The target is NADH:ubiquinone oxidoreductase from Pseudomonas.

Target sequence: MFNRQKRNQFMPVTARLNGLRAWLLAGGLVALTSLSVHAEDRACTLEGKVNALGTLIDTKDCLVVMNAELPGARLKESCTALAQLAAVGGGGPAKVTYSEKCPSNPQAVCKHFMGQPVDYYYYRRDAELLEKTRKGCGQTGGTWWTP

Starting minibinder: DEDFEKEIKELEKKSIKRLKKKGKSKAAIKQLKELFKALKKIIKTSNLTEEEKKLIFFIFKNWMNLLTGEN

Backbone model:
């Protein structure tokens, strides 16, 4: 019935050709990965000291964009502008890191930040500031999420 | 553009009023005004898209509300 079209008859040929198929697939895959097949950076992490009206607060926040209208290639311009704002008033230079996803182990996330297709992750907020952040998230149309 | 400038101006007025109500110093109010000046400069002088400006404004507004003690 299905027996003579046998270039596809796998088991003997597959066993013998495993090294060759692995080579060809690995070679092809590497070439595709070298052509930037990896996922687009859609997250930026901003960490550093923010001058909160005369008090320096060490912060770490990450935002991730999920909207095609704010593509990851444009994320760098937005996050650079945010870093400039964070430095106003004598804050230290903000460290900006780009990645596909925000770092693991956030304290919390404001999902759909201010009704936008952006999730905002918090890592370095004390209990008072985090509670204010939670209230603000809910009041502005976001959904508060804790691990 | 005009809607953005109106929203920034309204947020600045509200934020200054909050600081004054809390008895914050003139230095704190001056720093707040410098933050708004920096925001306006970035929006006016950058090649940001409308959506990028909106995101930056929303993040800035969130920070202003936290810093001035209103949710």
């Amino acid at each position: 019935m299905f027996n003579r079209q046998k270039r596809n008859q796998f088991m003997p040929v597959t066993a013998r050709l495993n090294g060759l198929r692995a080579w060809l697939l690995a070679g092809g895959l590497v070439a595709l990965t070298s052509l930037s097949v990896h996922a687009e950076d859609r997250a930026c992490t901003l960490e550093g000291k923010v001058n909160a009206l005369g008090t320096l607060i060490d912060t770490k926040d990450c935002l991730v964009v999920m909207n095609a209208e704010l593509p990851g290639a444009r994320l760098k311009e937005s996050c650079t502008a945010l870093a400039q704002l964070a430095a106003v008033g004598g804050g230290g230079p903000a460290k900006v890191t780009y990645s596909e996803k925000c770092p693991s182990n956030p304290q919390a996330v404001c999902k759909h930040f201010m009704g936008q297709p952006v999730d905002y992750y918090y890592y370095r907020r004390d209990a008072e500031l985090l509670e204010k952040t939670r209230k603000g998230c809910g009041q502005t149309g976001g959904t508060w999420w804790t691990p | 553009d005009e809607d953005f400038e109106k929203e920034i101006k309204e947020l600045e007025k509200k934020s200054i009023k909050r600081l004054k109500k809390k008895g914050k110093s003139k230095a704190a109010i001056k720093q707040l005004k410098e933050l708004f000046k920096a925001l306006k400069k970035i929006i006016k002088t950058s090649n940001l898209t409308e959506e990028e400006k909106k995101l930056i404004f929303f993040i800035f507004k969130n920070w202003m509300n936290l810093l001035t003690g209103e949710n």

All structures and binding changes here come from prediction, and none from measurement.

We begin with leucine in place of Phe58, which sits on the binder's third helix against the target's Met114 and Gln116. The modelled interface improves. Leucine keeps both partners, and the binder's Phe60 now reaches the target's Leu85, so the smaller side chain may let the helix settle more closely. This candidate becomes the template, the best design so far, on which we build.

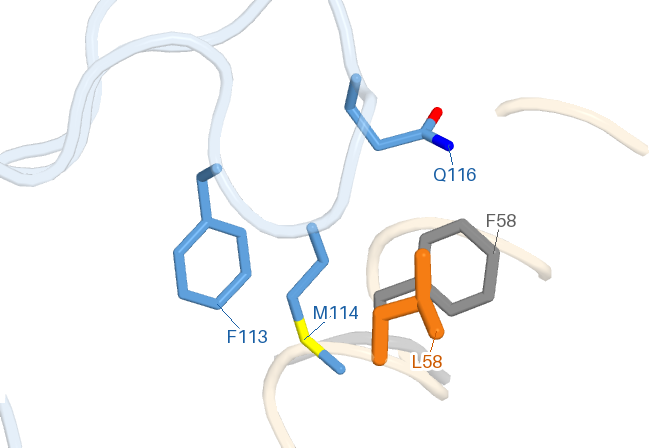
Leucine in place of Phe58 beside Phe113, Met114 and Gln116, with the old side chain gray, the new one orange and target residues blue. Only one of the repeated predictions is pictured each time, with dashes for its possible hydrogen bonds; a bond that most other predictions lack is treated as absent in the text.

Next is isoleucine in place of Thr49, a binder loop residue that only grazes the target's Arg74. The prediction is essentially unchanged. Isoleucine does lie against that arginine, but the binder's Ile56 loses the target's Ser78, perhaps cancelling the gain. We keep the template.

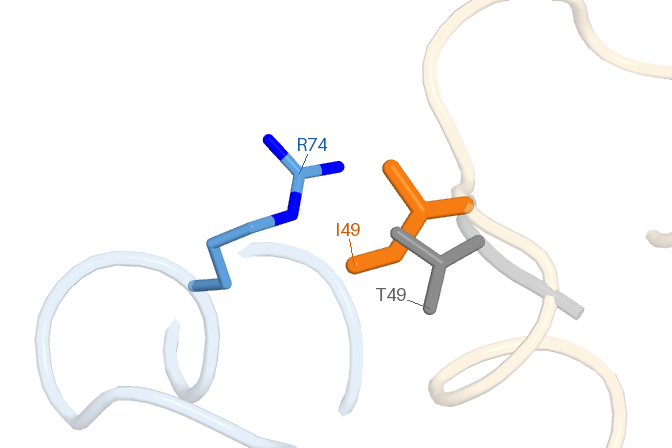
Isoleucine in place of Thr49, with the target's Arg74.

Now consider phenylalanine in place of Ile56, on the third helix, which rests on the target's helical Ser78 and Leu82. This candidate comes out behind in the prediction. The ring meets the target's Ala81, Leu82 and Leu85 but leaves Ser78, suggesting that it is too bulky to sit where isoleucine does.

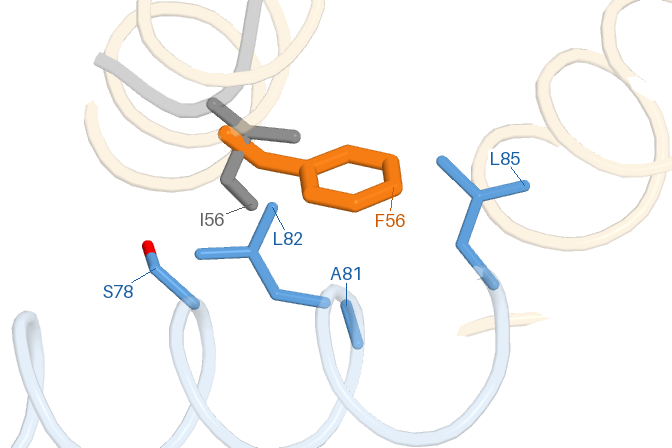
Phenylalanine in place of Ile56, with the target's Ser78, Ala81, Leu82 and Leu85.

On the second helix, we try glutamate in place of Gln31, which leans on the target's Leu53 and hydrogen-bonds to the backbone of Asn51, Leu53 and Gly54. The modelled interface holds level, and the template stays. Glutamate retains the Leu53 packing and only the Gly54 bond, so the other bonds seem dispensable.

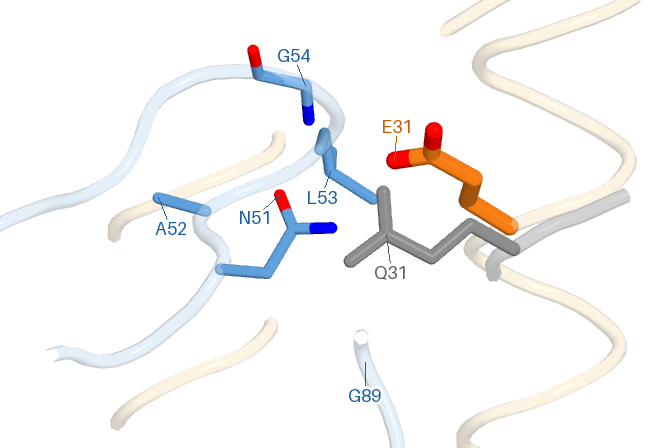
Glutamate in place of Gln31, with the target's Asn51 to Gly54 and Gly89.

What about leucine in place of Ile59? This third-helix residue nestles against the target's Leu82, Phe113 and Tyr120. The modelled interface deteriorates. Leucine touches the same residues, although the binder's Gln31 loses its Leu53 packing and Gly54 bond. The local contacts offer no explanation, but the site may prefer isoleucine's branching.

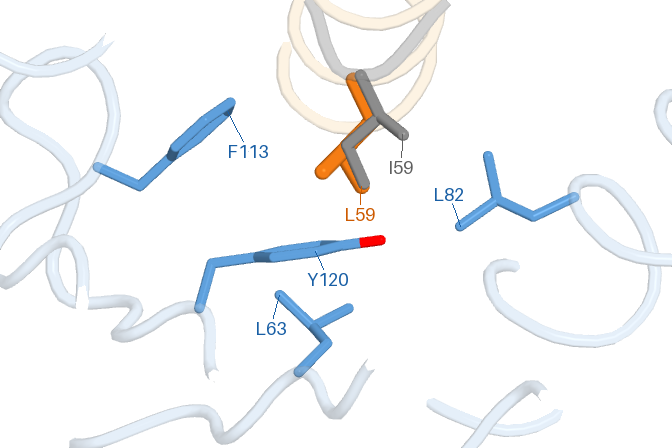
Leucine in place of Ile59, with the target's Leu63, Leu82, Phe113 and Tyr120.

The next candidate combines valine in place of Ala28, isoleucine in place of Gln31 and glutamine in place of Glu52. Ala28 hardly reaches the target's Leu53, while Gln31 has the packing and backbone bonds we just saw. Glu52, on the third helix, forms a salt bridge with the target's Arg74 but lies near the like-charged Glu77.

The result is expected to be a stronger binder and becomes the template. Val28 and Ile31 both press on Leu53, while Gln52 hydrogen-bonds to Glu77 and the Arg74 backbone. Better burial of the leucine and relief of repulsion could both help, though this comparison cannot separate them.

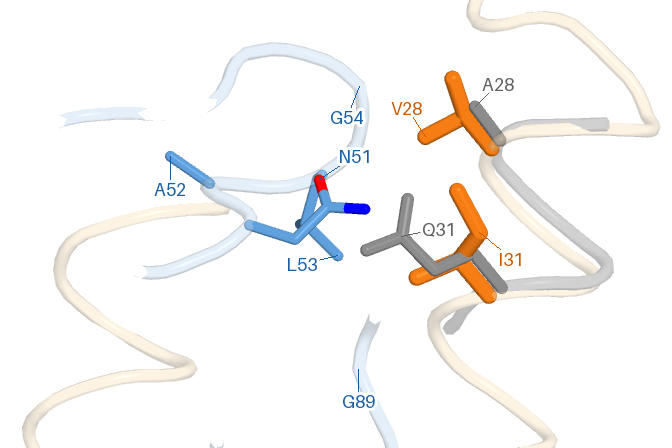
Isoleucine in place of Gln31 and valine in place of Ala28, with the target's Asn51 to Gly54 and Gly89.

We return to the third helix with tyrosine in place of Ile56, which now touches the target's Ser78, Ala81 and Leu82. This candidate falls far behind in the prediction. Tyrosine hydrogen-bonds to the Ala81 backbone but abandons Ser78, and the binder's Leu39 comes away from the target's Leu85. As with phenylalanine, a ring probably crowds the facing helices.

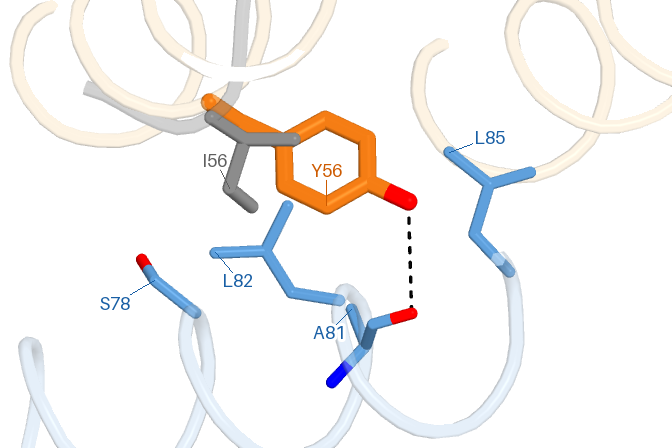
Tyrosine in place of Ile56, with the target's Ser78, Ala81, Leu82 and Leu85.

A turn further along comes methionine in place of Phe60, whose ring lies on the target's Leu85. Predicted binding is about the same, so we keep the template. Methionine covers Leu85 too, suggesting that this contact needs a hydrophobic group but not necessarily a ring.

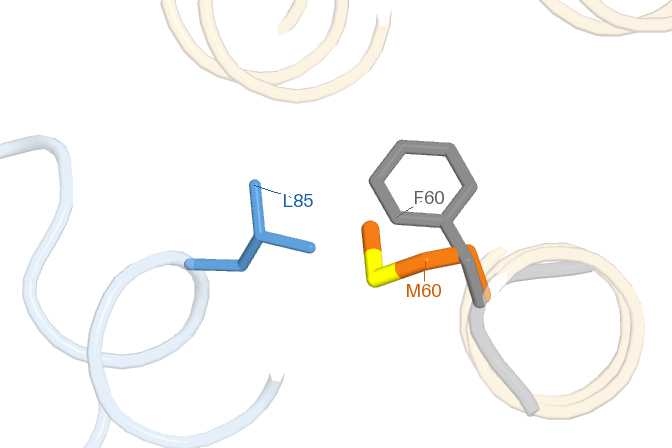
Methionine in place of Phe60, with the target's Leu85.

Now we put glutamate in place of Gln52, which hydrogen-bonds to the target's Glu77 and Arg74 backbone. This is expected to be a weaker binder. The salt bridge to Arg74 returns, but both glutamine bonds disappear. This reversal isolates one of the combined mutations and supports glutamine, probably because it can donate hydrogen bonds and brings no negative charge toward Glu77.

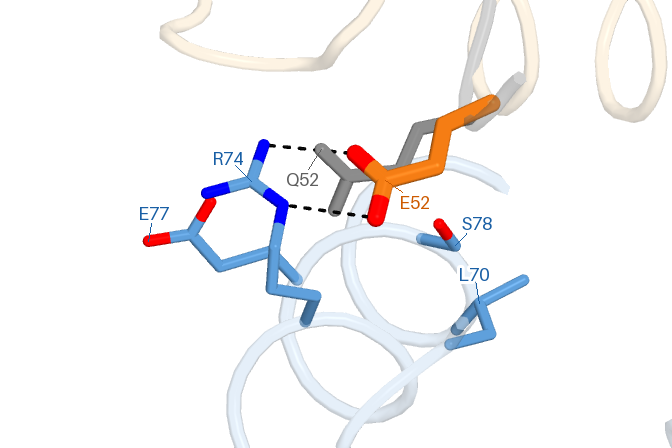
Glutamate in place of Gln52, with the target's Leu70, Arg74, Glu77 and Ser78.

Back on the second helix, we have isoleucine in place of Leu39, another partner of the target's Leu85. The modelled interface neither gains nor loses, and the template stands. Isoleucine makes the same contact, so either shape appears to serve.

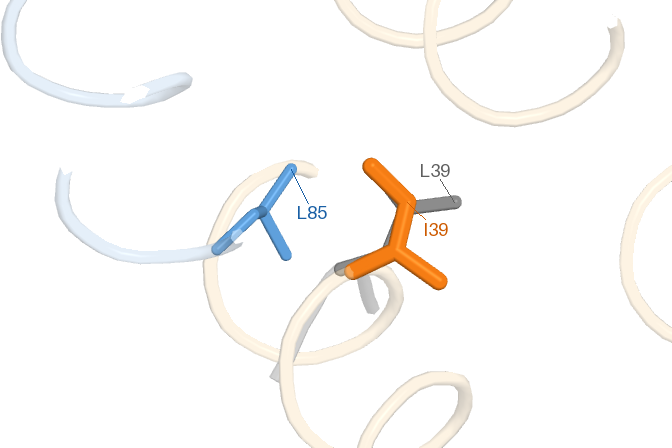
Isoleucine in place of Leu39, with the target's Leu85.

Then comes asparagine in place of Ile59, amid the target's Leu82, Phe113 and Tyr120. The modelled interface deteriorates sharply. Asparagine gains a hydrogen bond to Tyr120 but loses Phe113. A polar amide is probably costly to bury here, and the earlier leucine suggests that shape matters as well.

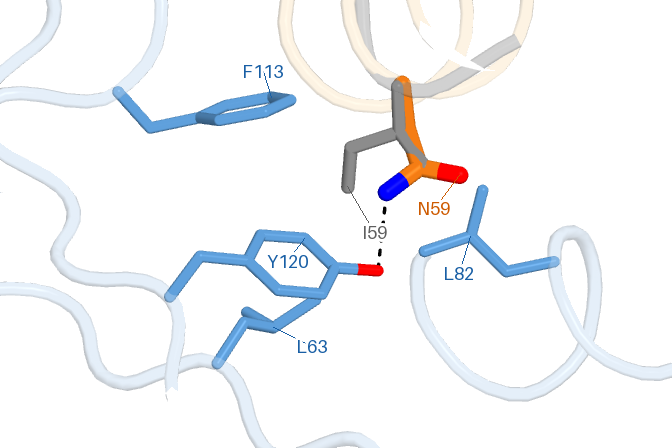
Asparagine in place of Ile59, with the target's Leu63, Leu82, Phe113 and Tyr120.

Take tyrosine in place of Leu35, a second-helix residue that merely brushes the target's Leu53 and Leu85. This candidate comes out ahead in the prediction and is our new template. Tyrosine packs against the target's Leu53 and Val88 and hydrogen-bonds to the backbone of its Asn51. The ring seems to fill space that leucine leaves open, while placing a hydroxyl within reach of a partner.

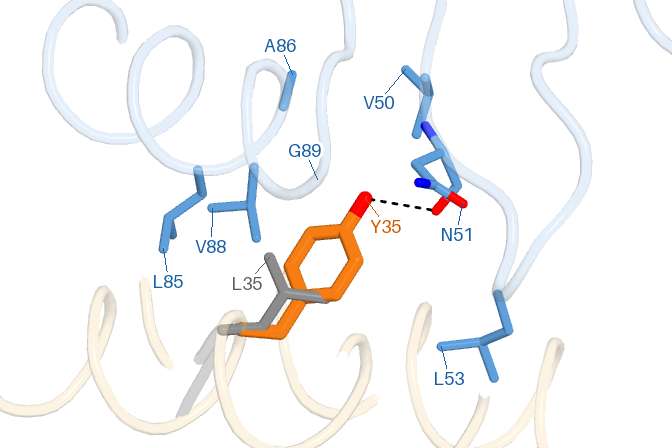
Tyrosine in place of Leu35, with the target's Val50, Asn51, Leu53, Leu85, Ala86, Val88 and Gly89.

Another combination brings arginine in place of Ala38, methionine in place of Gln52 and isoleucine in place of Leu58. On the target, Ala38 skims Leu85 and Val88, Gln52 bonds to Arg74 and Glu77, and Leu58 lies on Met114 and Gln116.

The candidate is expected to be a weaker binder. Arg38 reaches the target's Leu85 and bonds to its Ala87 backbone, and Ile58 adds Phe113. However, Met52 packs without hydrogen bonding, and the binder's Leu55 loses the target's Leu70 and Val118. Those losses may outweigh the gains, but no single mutation can be blamed.

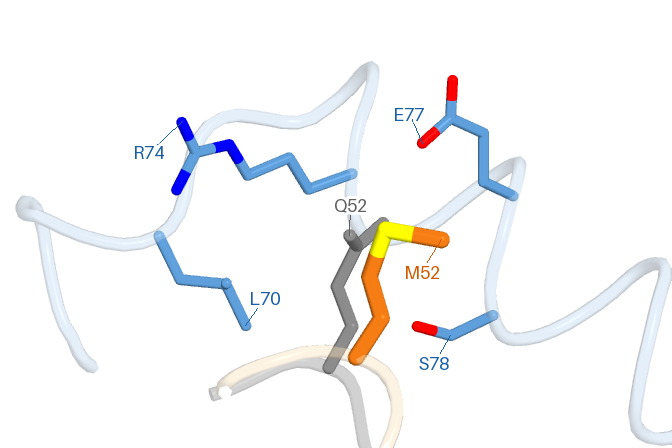
Methionine in place of Gln52, with the target's Leu70, Arg74, Glu77 and Ser78.

Next, we try aspartate in place of Gln52, the hydrogen-bonding partner of the target's Arg74 and Glu77. The modelled interface deteriorates. Like glutamate, aspartate forms a salt bridge with Arg74 and forfeits glutamine's bonds. An opposite charge for the arginine again appears to be a poor exchange with Glu77 so near.

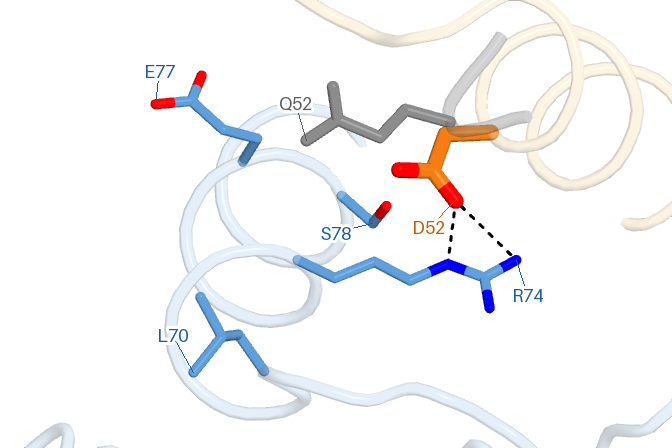
Aspartate in place of Gln52, with the target's Leu70, Arg74, Glu77 and Ser78.

On the first helix, we place glutamine in place of Lys22, which has no lasting contact with the target. The prediction stays level and the template is retained. Glutamine finds no partner either, as we might expect away from the interface.

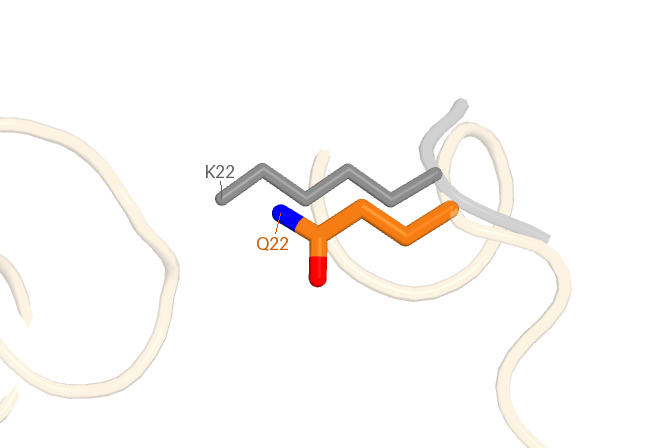
Glutamine in place of Lys22, with no target residue near enough to draw.

Now consider arginine in place of Tyr35, which touches the target's Leu53 and Val88 and bonds to its Asn51 backbone. This candidate comes out behind in the prediction. Arginine bonds to the backbones of both Asn51 and Val88, yet it and the binder's Ile31 lose Leu53. Covering that leucine seems to matter more than extra hydrogen bonding.

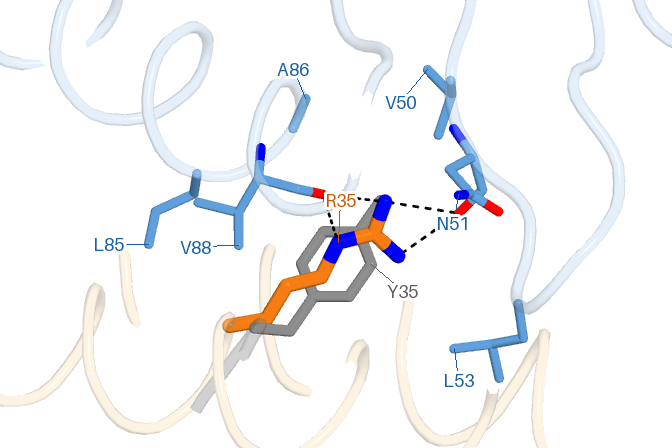
Arginine in place of Tyr35, with the target's Val50, Asn51, Leu53, Leu85, Ala86 and Val88.

Next door is glutamine in place of Glu34, which scarcely touches the target's Val88. The modelled interface is much as before, so the template remains. Glutamine only grazes the target's Val88 and Gly89, and charge probably matters little at this edge.

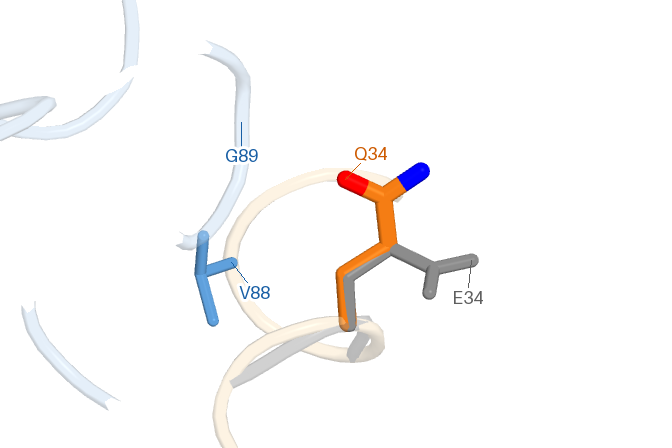
Glutamine in place of Glu34, with the target's Val88 and Gly89.

We also try valine in place of Ser15, alanine in place of Glu51 and valine in place of Ile56 together. Ser15 has no steady target contact. The binder's Glu51 hydrogen-bonds to the target's Asn67 and lies against Leu70, while Ile56 rests on Ser78 and Ala81.

The candidate comes out behind in the prediction. Val15 finds no partner, Ala51 loses Asn67 and barely reaches Leu70, and Val56 trades Ala81 for Leu82. The binder's Leu55 also loses the target's Leu70 and Val118. Trimming interface side chains plausibly loosens the fit, though their effects cannot be separated.

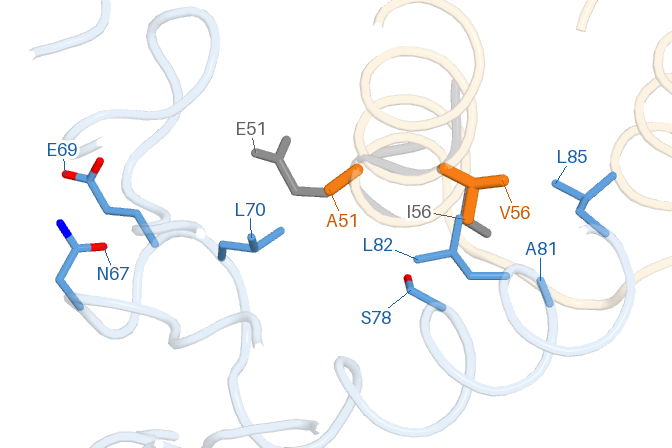
Valine in place of Ile56 and alanine in place of Glu51, with the target's Asn67, Glu69, Leu70, Ser78, Ala81, Leu82 and Leu85.

The best design overall is therefore the template carrying Val28, Ile31, Tyr35, Gln52 and Leu58. Its interface is confidently predicted, and it is expected to be a much stronger binder than the starting design.

Final sequence: DEDFEKEIKELEKKSIKRLKKKGKSKAVIKILKEYFKALKKIIKTSNLTEEQKKLIFLIFKNWMNLLTGEN

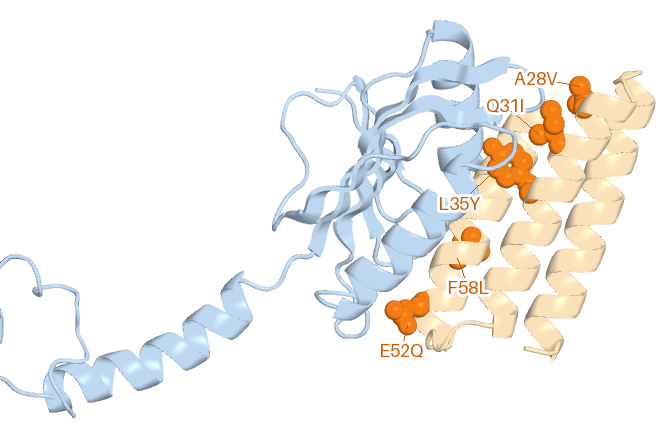
The final complex, with the target pale blue, the binder pale orange and side chains that differ from the start as orange spheres.

So what does this target want? The predictions favor a hydrophobic collar around its Leu53, supplied by the binder's Leu19, Val28, Ile31, Leu32 and Leu67. They favor tyrosine at binder position 35, which joins that collar and also bonds to the target's backbone. The target's Leu85 takes nonpolar cover from binder positions 39, 42 and 60, with some freedom of shape at 39 and 60.

On the binder's third helix, the predictions favor isoleucine at 59, against the target's Leu82, Phe113 and Tyr120, and at 56, against Ser78 and Ala81. Leucine suits 58, beside Met114 and Gln116, and neutral glutamine suits 52, beside Arg74 and Glu77. The binder's Glu51 and Leu55 complete this face at the target's Leu70, though neither is tested alone.

The predictions disfavor aromatic rings at binder position 56, leucine and especially asparagine at 59, acids at 52 and arginine at 35. Here, a new salt bridge or hydrogen bond is no guarantee of a better modelled interface when it costs well-fitted contacts.